The target is ADP-ribosylation factor-like protein 14.

Target sequence: MGGFLSTIHEALKSFYGLEARILMLGLDAAGKTTIVYRLKLNETVTTIPTIGFNVETVEPMKGVTFTVWDVGSQTKIRALWKHYFTNTDGLLFVVDSADPERFEESRSELEAIFENDEMRGVPLVVLANKQDLPGARSPSVLVEELGLRKLLGHEWHVQSCCATIGDGLVEGLEKLSEMIKQRRKTSQRW

Starting binder sequence: SREEERREIREELRLVKEVAARILERMKKLRKNRGDPKAQRRYSAHSDIYRSMMADIGELEEELQ

All structures and outcomes here are computed predictions about the binding interface, not measurements.

Problem: What does lysine in place of Asp56, in the binder's second helix, do to the starting design?

Solution: It is expected to hurt. The charge reverses, but the binder has no reliable placement on the target before or after, so contacts cannot explain the result. The starting design remains the current lead.

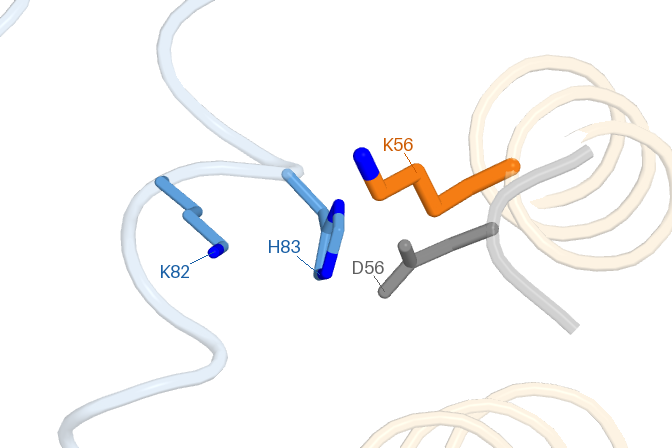
Lysine in place of Asp56, with target Lys82 and His83; old side chains are gray, new ones orange and target residues blue. Here and below, any dashes link polar atoms that lie close in one sampled model; only those that persist from model to model count as bonds in the text.

Problem: How does a variant fare with proline in place of Leu15 in the first helix and tyrosine in place of Arg42 in the second?

Solution: Little change is expected, and neither substitution is kept. Proline generally disrupts helices, but with both designs' positions uncertain, this says little about what the interface tolerates.

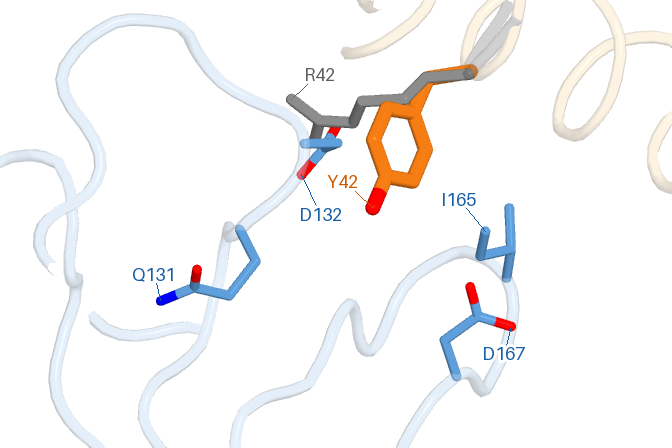
Tyrosine in place of Arg42, with the old binder overlaid on the new pose and target Gln131, Asp132, Ile165 and Asp167.

Problem: What about leucine in place of Ile49, in the second helix?

Solution: This substitution is expected to hurt and is dropped. It only moves a branch in a hydrophobic side chain, and neither design docks convincingly enough to suggest why that matters.

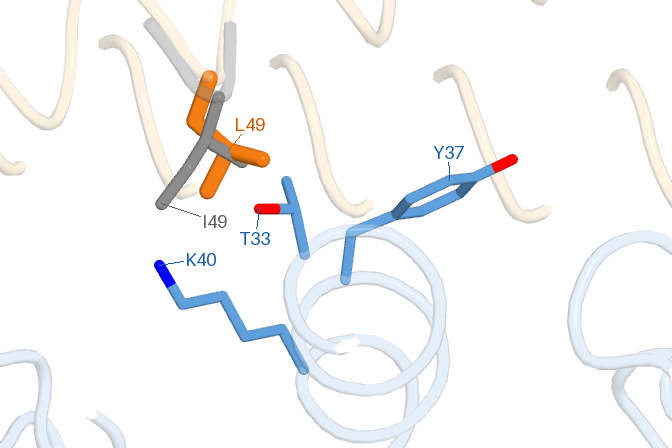
Leucine in place of Ile49, with the old binder overlaid on the new pose and target Thr33, Tyr37 and Lys40.

Problem: What follows from valine in place of Ala45, in the second helix?

Solution: It is expected to help greatly, and this variant becomes the current lead. The binder now takes a well-defined position, with Val45 resting against target Arg21. Valine's two extra methyl groups plausibly give the arginine's hydrocarbon stem a surface that alanine is too short to offer.

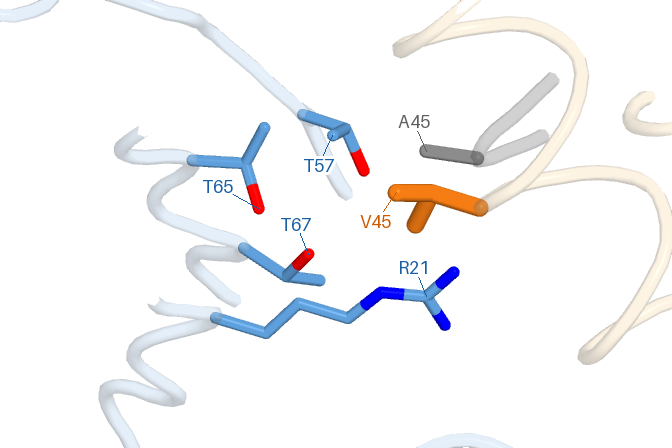
Valine in place of Ala45, with target Arg21, Thr57, Thr65 and Thr67.

Problem: What happens with leucine in place of Arg42 and valine in place of Ile49, both in the second helix?

Solution: The pair is expected to help and joins the current lead. Arg42 hydrogen-bonds to the backbone of target Thr57, whereas Leu42 packs against that residue. Val49 keeps isoleucine's contact with target Tyr84. Elsewhere, binder Glu11 gains a salt bridge to target Lys76, while binder Met53 leaves Tyr84. Compact nonpolar side chains may suit this face, though neither substitution can be credited alone.

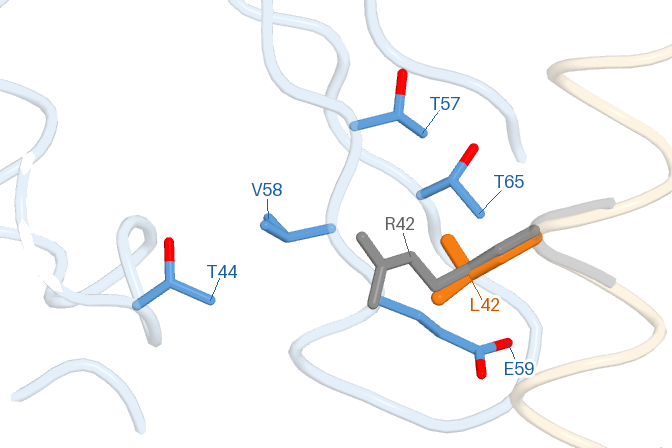
Leucine in place of Arg42, with target Thr57, Val58 and Glu59.

Problem: How does the second helix take glutamate in place of Arg41, asparagine in place of Ser52 and leucine in place of Met53?

Solution: Together they are expected to hurt badly, so the current lead stands. In that lead, Arg41 forms a salt bridge with target Glu59, Ser52 hydrogen-bonds to target His83, and Met53 lies against the same histidine. The variant has no dependable docking position. Repulsion between binder Glu41 and target Glu59 is one possible cause, and disruption around His83 is another.

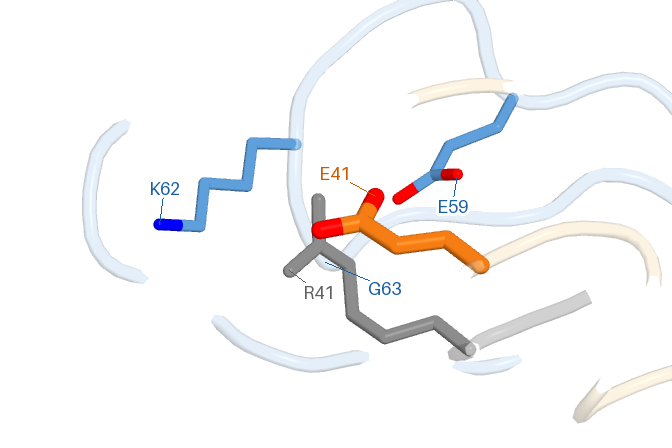
Glutamate in place of Arg41, with target Glu59, Lys62 and Gly63.

Problem: What is the effect of valine in place of Leu15 and phenylalanine in place of Leu42, one in each helix?

Solution: The variant is expected to hurt and is set aside. Either residue at binder position 15 only grazes target Leu80. Phe42 extends leucine's contact with target Thr57 to Val58 and Glu59, and binder Val49 reaches target His83. These added contacts do not explain the setback; touching more need not mean fitting better.

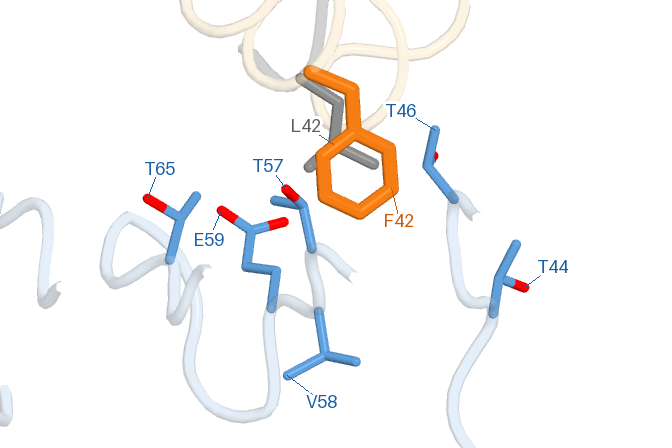
Phenylalanine in place of Leu42, with target Thr57, Val58 and Glu59.

Problem: What comes of alanine in place of Val19 in the first helix, with aspartate in place of Lys38 and leucine in place of Arg41 in the second?

Solution: These are expected to hurt, and none is kept. Val19 meets target Phe53, whereas Ala19 meets target Leu80. The salt bridges from Lys38 and Arg41 to target Glu43 and Glu59 disappear, and Asp38 puts negative charge near Glu59. Binder Glu11 also loses its bridge to target Lys76. Poorer charge pairing may outweigh new packing, such as that of Leu41 on target Thr65.

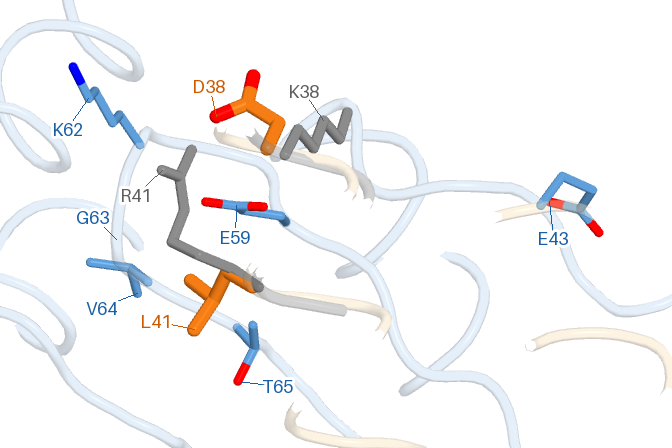
Leucine in place of Arg41 and aspartate in place of Lys38, with target Glu43, Glu59 and Thr65.

Problem: What about valine in place of Arg22 in the first helix and glycine in place of Lys38 in the second?

Solution: They are expected to make little difference, and the current lead stays. Neither residue at binder position 22 holds a steady contact. Gly38 gives up the salt bridge to target Glu43 and hardly reaches Glu59, suggesting that the lysine's contacts are dispensable.

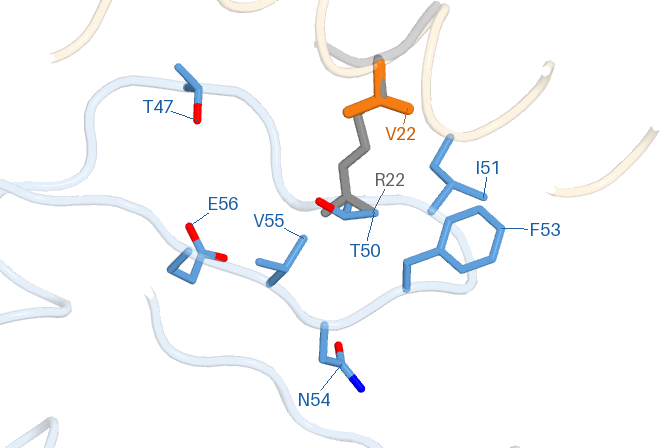
Valine in place of Arg22, with target Thr50, Ile51, Phe53 and Val55.

Problem: How does the binder fare with asparagine in place of Glu18 in the first helix, plus lysine in place of Arg41 and glutamine in place of Val49?

Solution: This combination is expected to hurt severely and is discarded. Asn18 loses glutamate's contact with target Ile51, and binder Val19 shifts from target Phe53 to Thr50. Lys41 stays positive, yet loses the bridge to target Glu59 and sits near the like-charged target Arg21. Gln49 still meets target Tyr84, but brings a polar amide to a hydrophobic contact. Any of these could contribute.

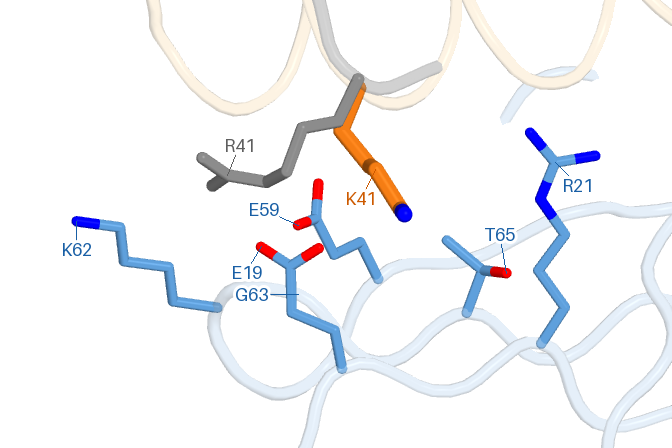
Lysine in place of Arg41, with target Arg21, Glu59, Gly63 and Thr65.

Problem: What do tryptophan in place of Arg22 and methionine in place of Val49 do together?

Solution: They are expected to hurt greatly, and neither is carried forward. Unlike arginine, Trp22 lies against target Ile48 and Val55, while Met49 keeps target Tyr84 and adds Thr67. Binder Glu18 loses target Ile51. The contacts, mostly gains, offer no clear explanation, though the bulkier side chains may crowd the interface.

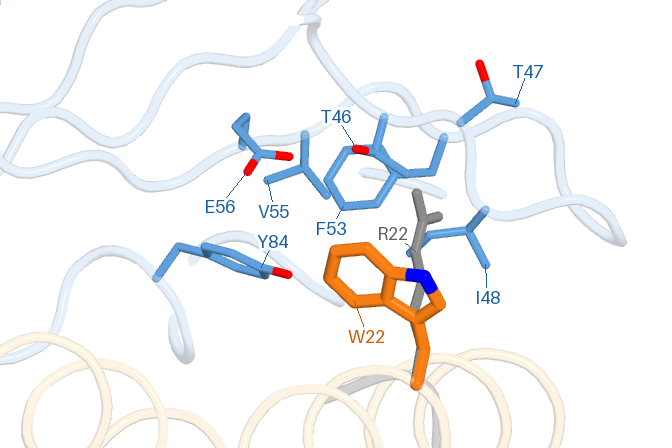
Tryptophan in place of Arg22, with target Ile48, Phe53 and Val55.

Problem: What does phenylalanine in place of Glu18, in the first helix, do alone?

Solution: It is expected neither to help nor to hurt, so Glu18 stays. Both side chains rest on target Ile51, which suggests that this contact needs no negative charge and gains little from an aromatic ring.

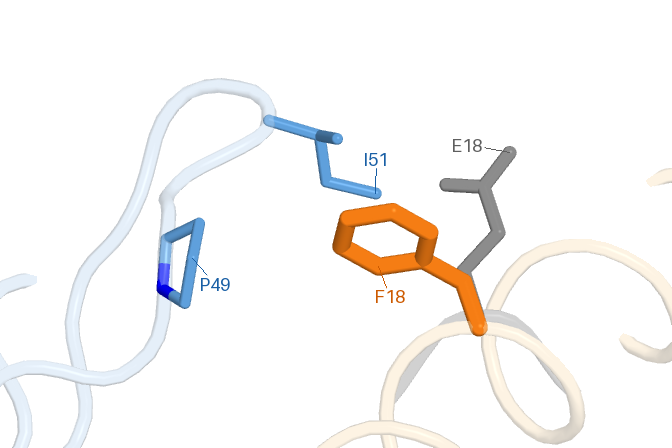
Phenylalanine in place of Glu18, with target Pro49 and Ile51.

Problem: How does the first helix take glutamine in place of Lys17, isoleucine in place of Arg22 and threonine in place of Ile23?

Solution: The three are expected to help and enter the current lead. Binder position 17 still has no steady contact, and position 23 still only brushes target Tyr84. Ile22 settles against target Ile48, where arginine has no lasting partner. Binder Glu11 and Met53 also gain packing on target Lys76 and Tyr84, respectively. The hydrophobic pairing of isoleucines is a plausible reason, but no variant isolates it.

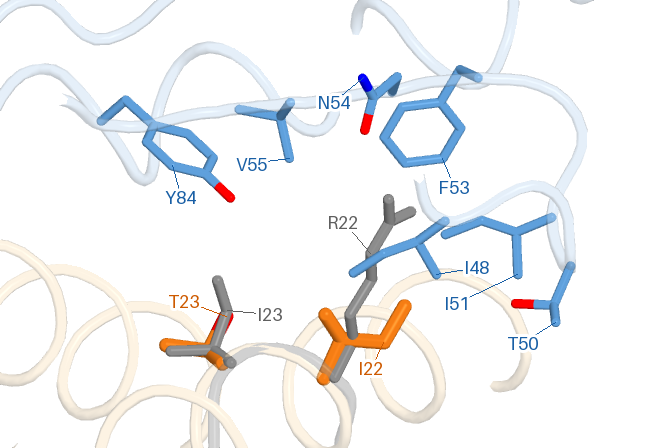
Isoleucine in place of Arg22 and threonine in place of Ile23, with target Ile48, Phe53 and Tyr84.

Problem: What follows from tyrosine in place of Thr23 in the first helix, with glutamine in place of His46 and leucine in place of Asp56 in the second?

Solution: The variant is expected to hurt badly and is dropped. It can no longer be placed reliably on the target. In the current lead, Thr23 and His46 make only glancing contacts, but Asp56 forms a salt bridge with target Lys82 and a hydrogen bond with target His83. Leucine's side chain can make neither, a likely cost, although tyrosine's bulk may also interfere.

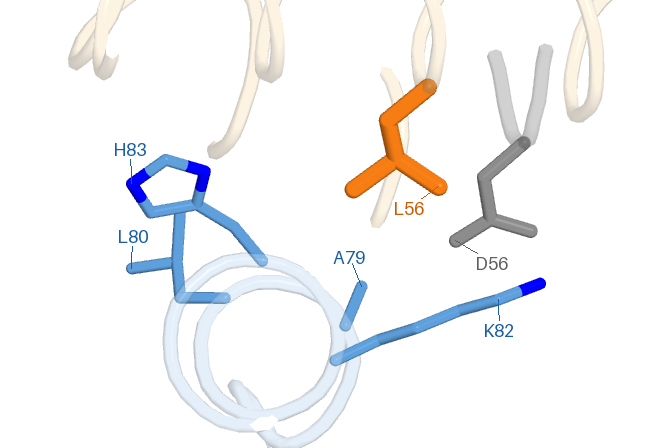
Leucine in place of Asp56, with target Lys82 and His83.

Problem: What happens with alanine in place of Leu42, threonine in place of Val45 and glutamate in place of Asp48, all in the second helix?

Solution: They are expected to hurt greatly, leaving the current lead unchanged. Ala42 loses leucine's packing on target Thr57 and Val58. Val45 sits against target Arg21, Thr57 and Thr65, whereas the similarly shaped but polar Thr45 only skims the first two. Glu48 keeps the bridge to Arg21 and the hydrogen bond to target Asn87, but loses target Thr86. Binder Ser44 also loses its hydrogen bond to Arg21. Reduced nonpolar packing probably contributes.

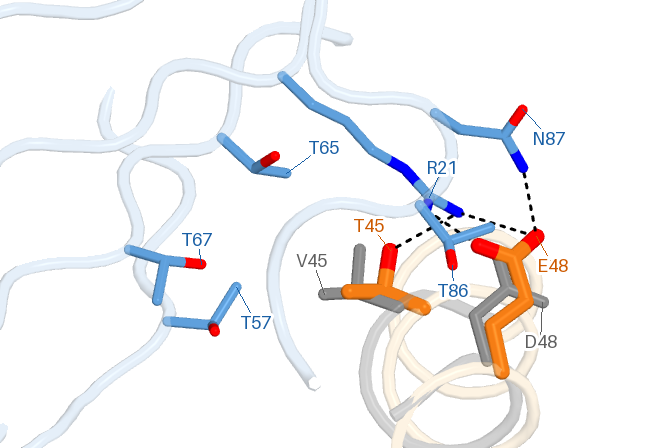
Glutamate in place of Asp48 and threonine in place of Val45, with target Arg21, Thr57, Thr86 and Asn87.

The best design overall carries Gln17, Ile22, Thr23, Leu42, Val45 and Val49, and is predicted to be far better than the start, with a confidently modelled interface.

Final binder sequence: SREEERREIREELRLVQEVAAITLERMKKLRKNRGDPKAQRLYSVHSDVYRSMMADIGELEEELQ

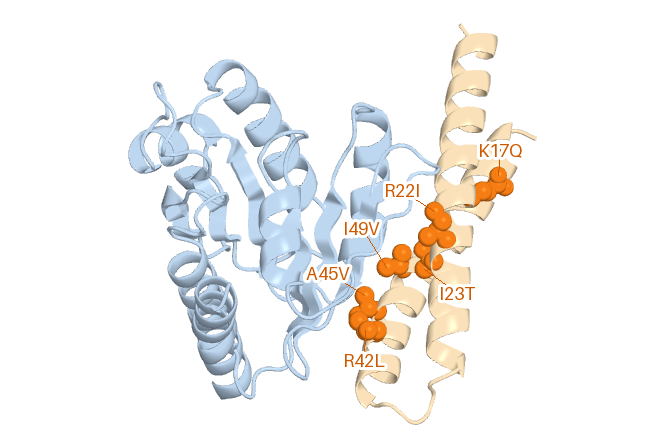
The final complex, with the target pale blue, the binder pale orange and side chains that differ from the start as orange spheres.

The predictions favor a binder whose second helix presents moderately sized hydrophobic side chains: Val45 against target Arg21, Thr57 and Thr65, Leu42 against target Thr57 and Val58, and Val49 against target Tyr84. Only Val45 shows its benefit in isolation. On the first helix, they favor Val19 on target Phe53 and Ile22 on target Ile48, while binder positions 18 and 38 appear more tolerant.

Around this packing, the favored design matches charges and hydrogen bonds. Binder Arg41, Asp48, Asp56, Glu11 and Arg26 pair with target Glu59, Arg21, Lys82, Lys76 and Glu56, respectively, and binder Ser52, Met53 and Asp56 gather around target His83.

The predictions disfavor replacing binder Arg41 or Asp56, placing acidic residues near target Glu59, and making binder positions 45 or 49 polar. They also disfavor swapping Leu42 for alanine or phenylalanine, and combining Trp22 with Met49. Most of these warnings come from grouped substitutions, so they apply more firmly to the combinations than to any single residue.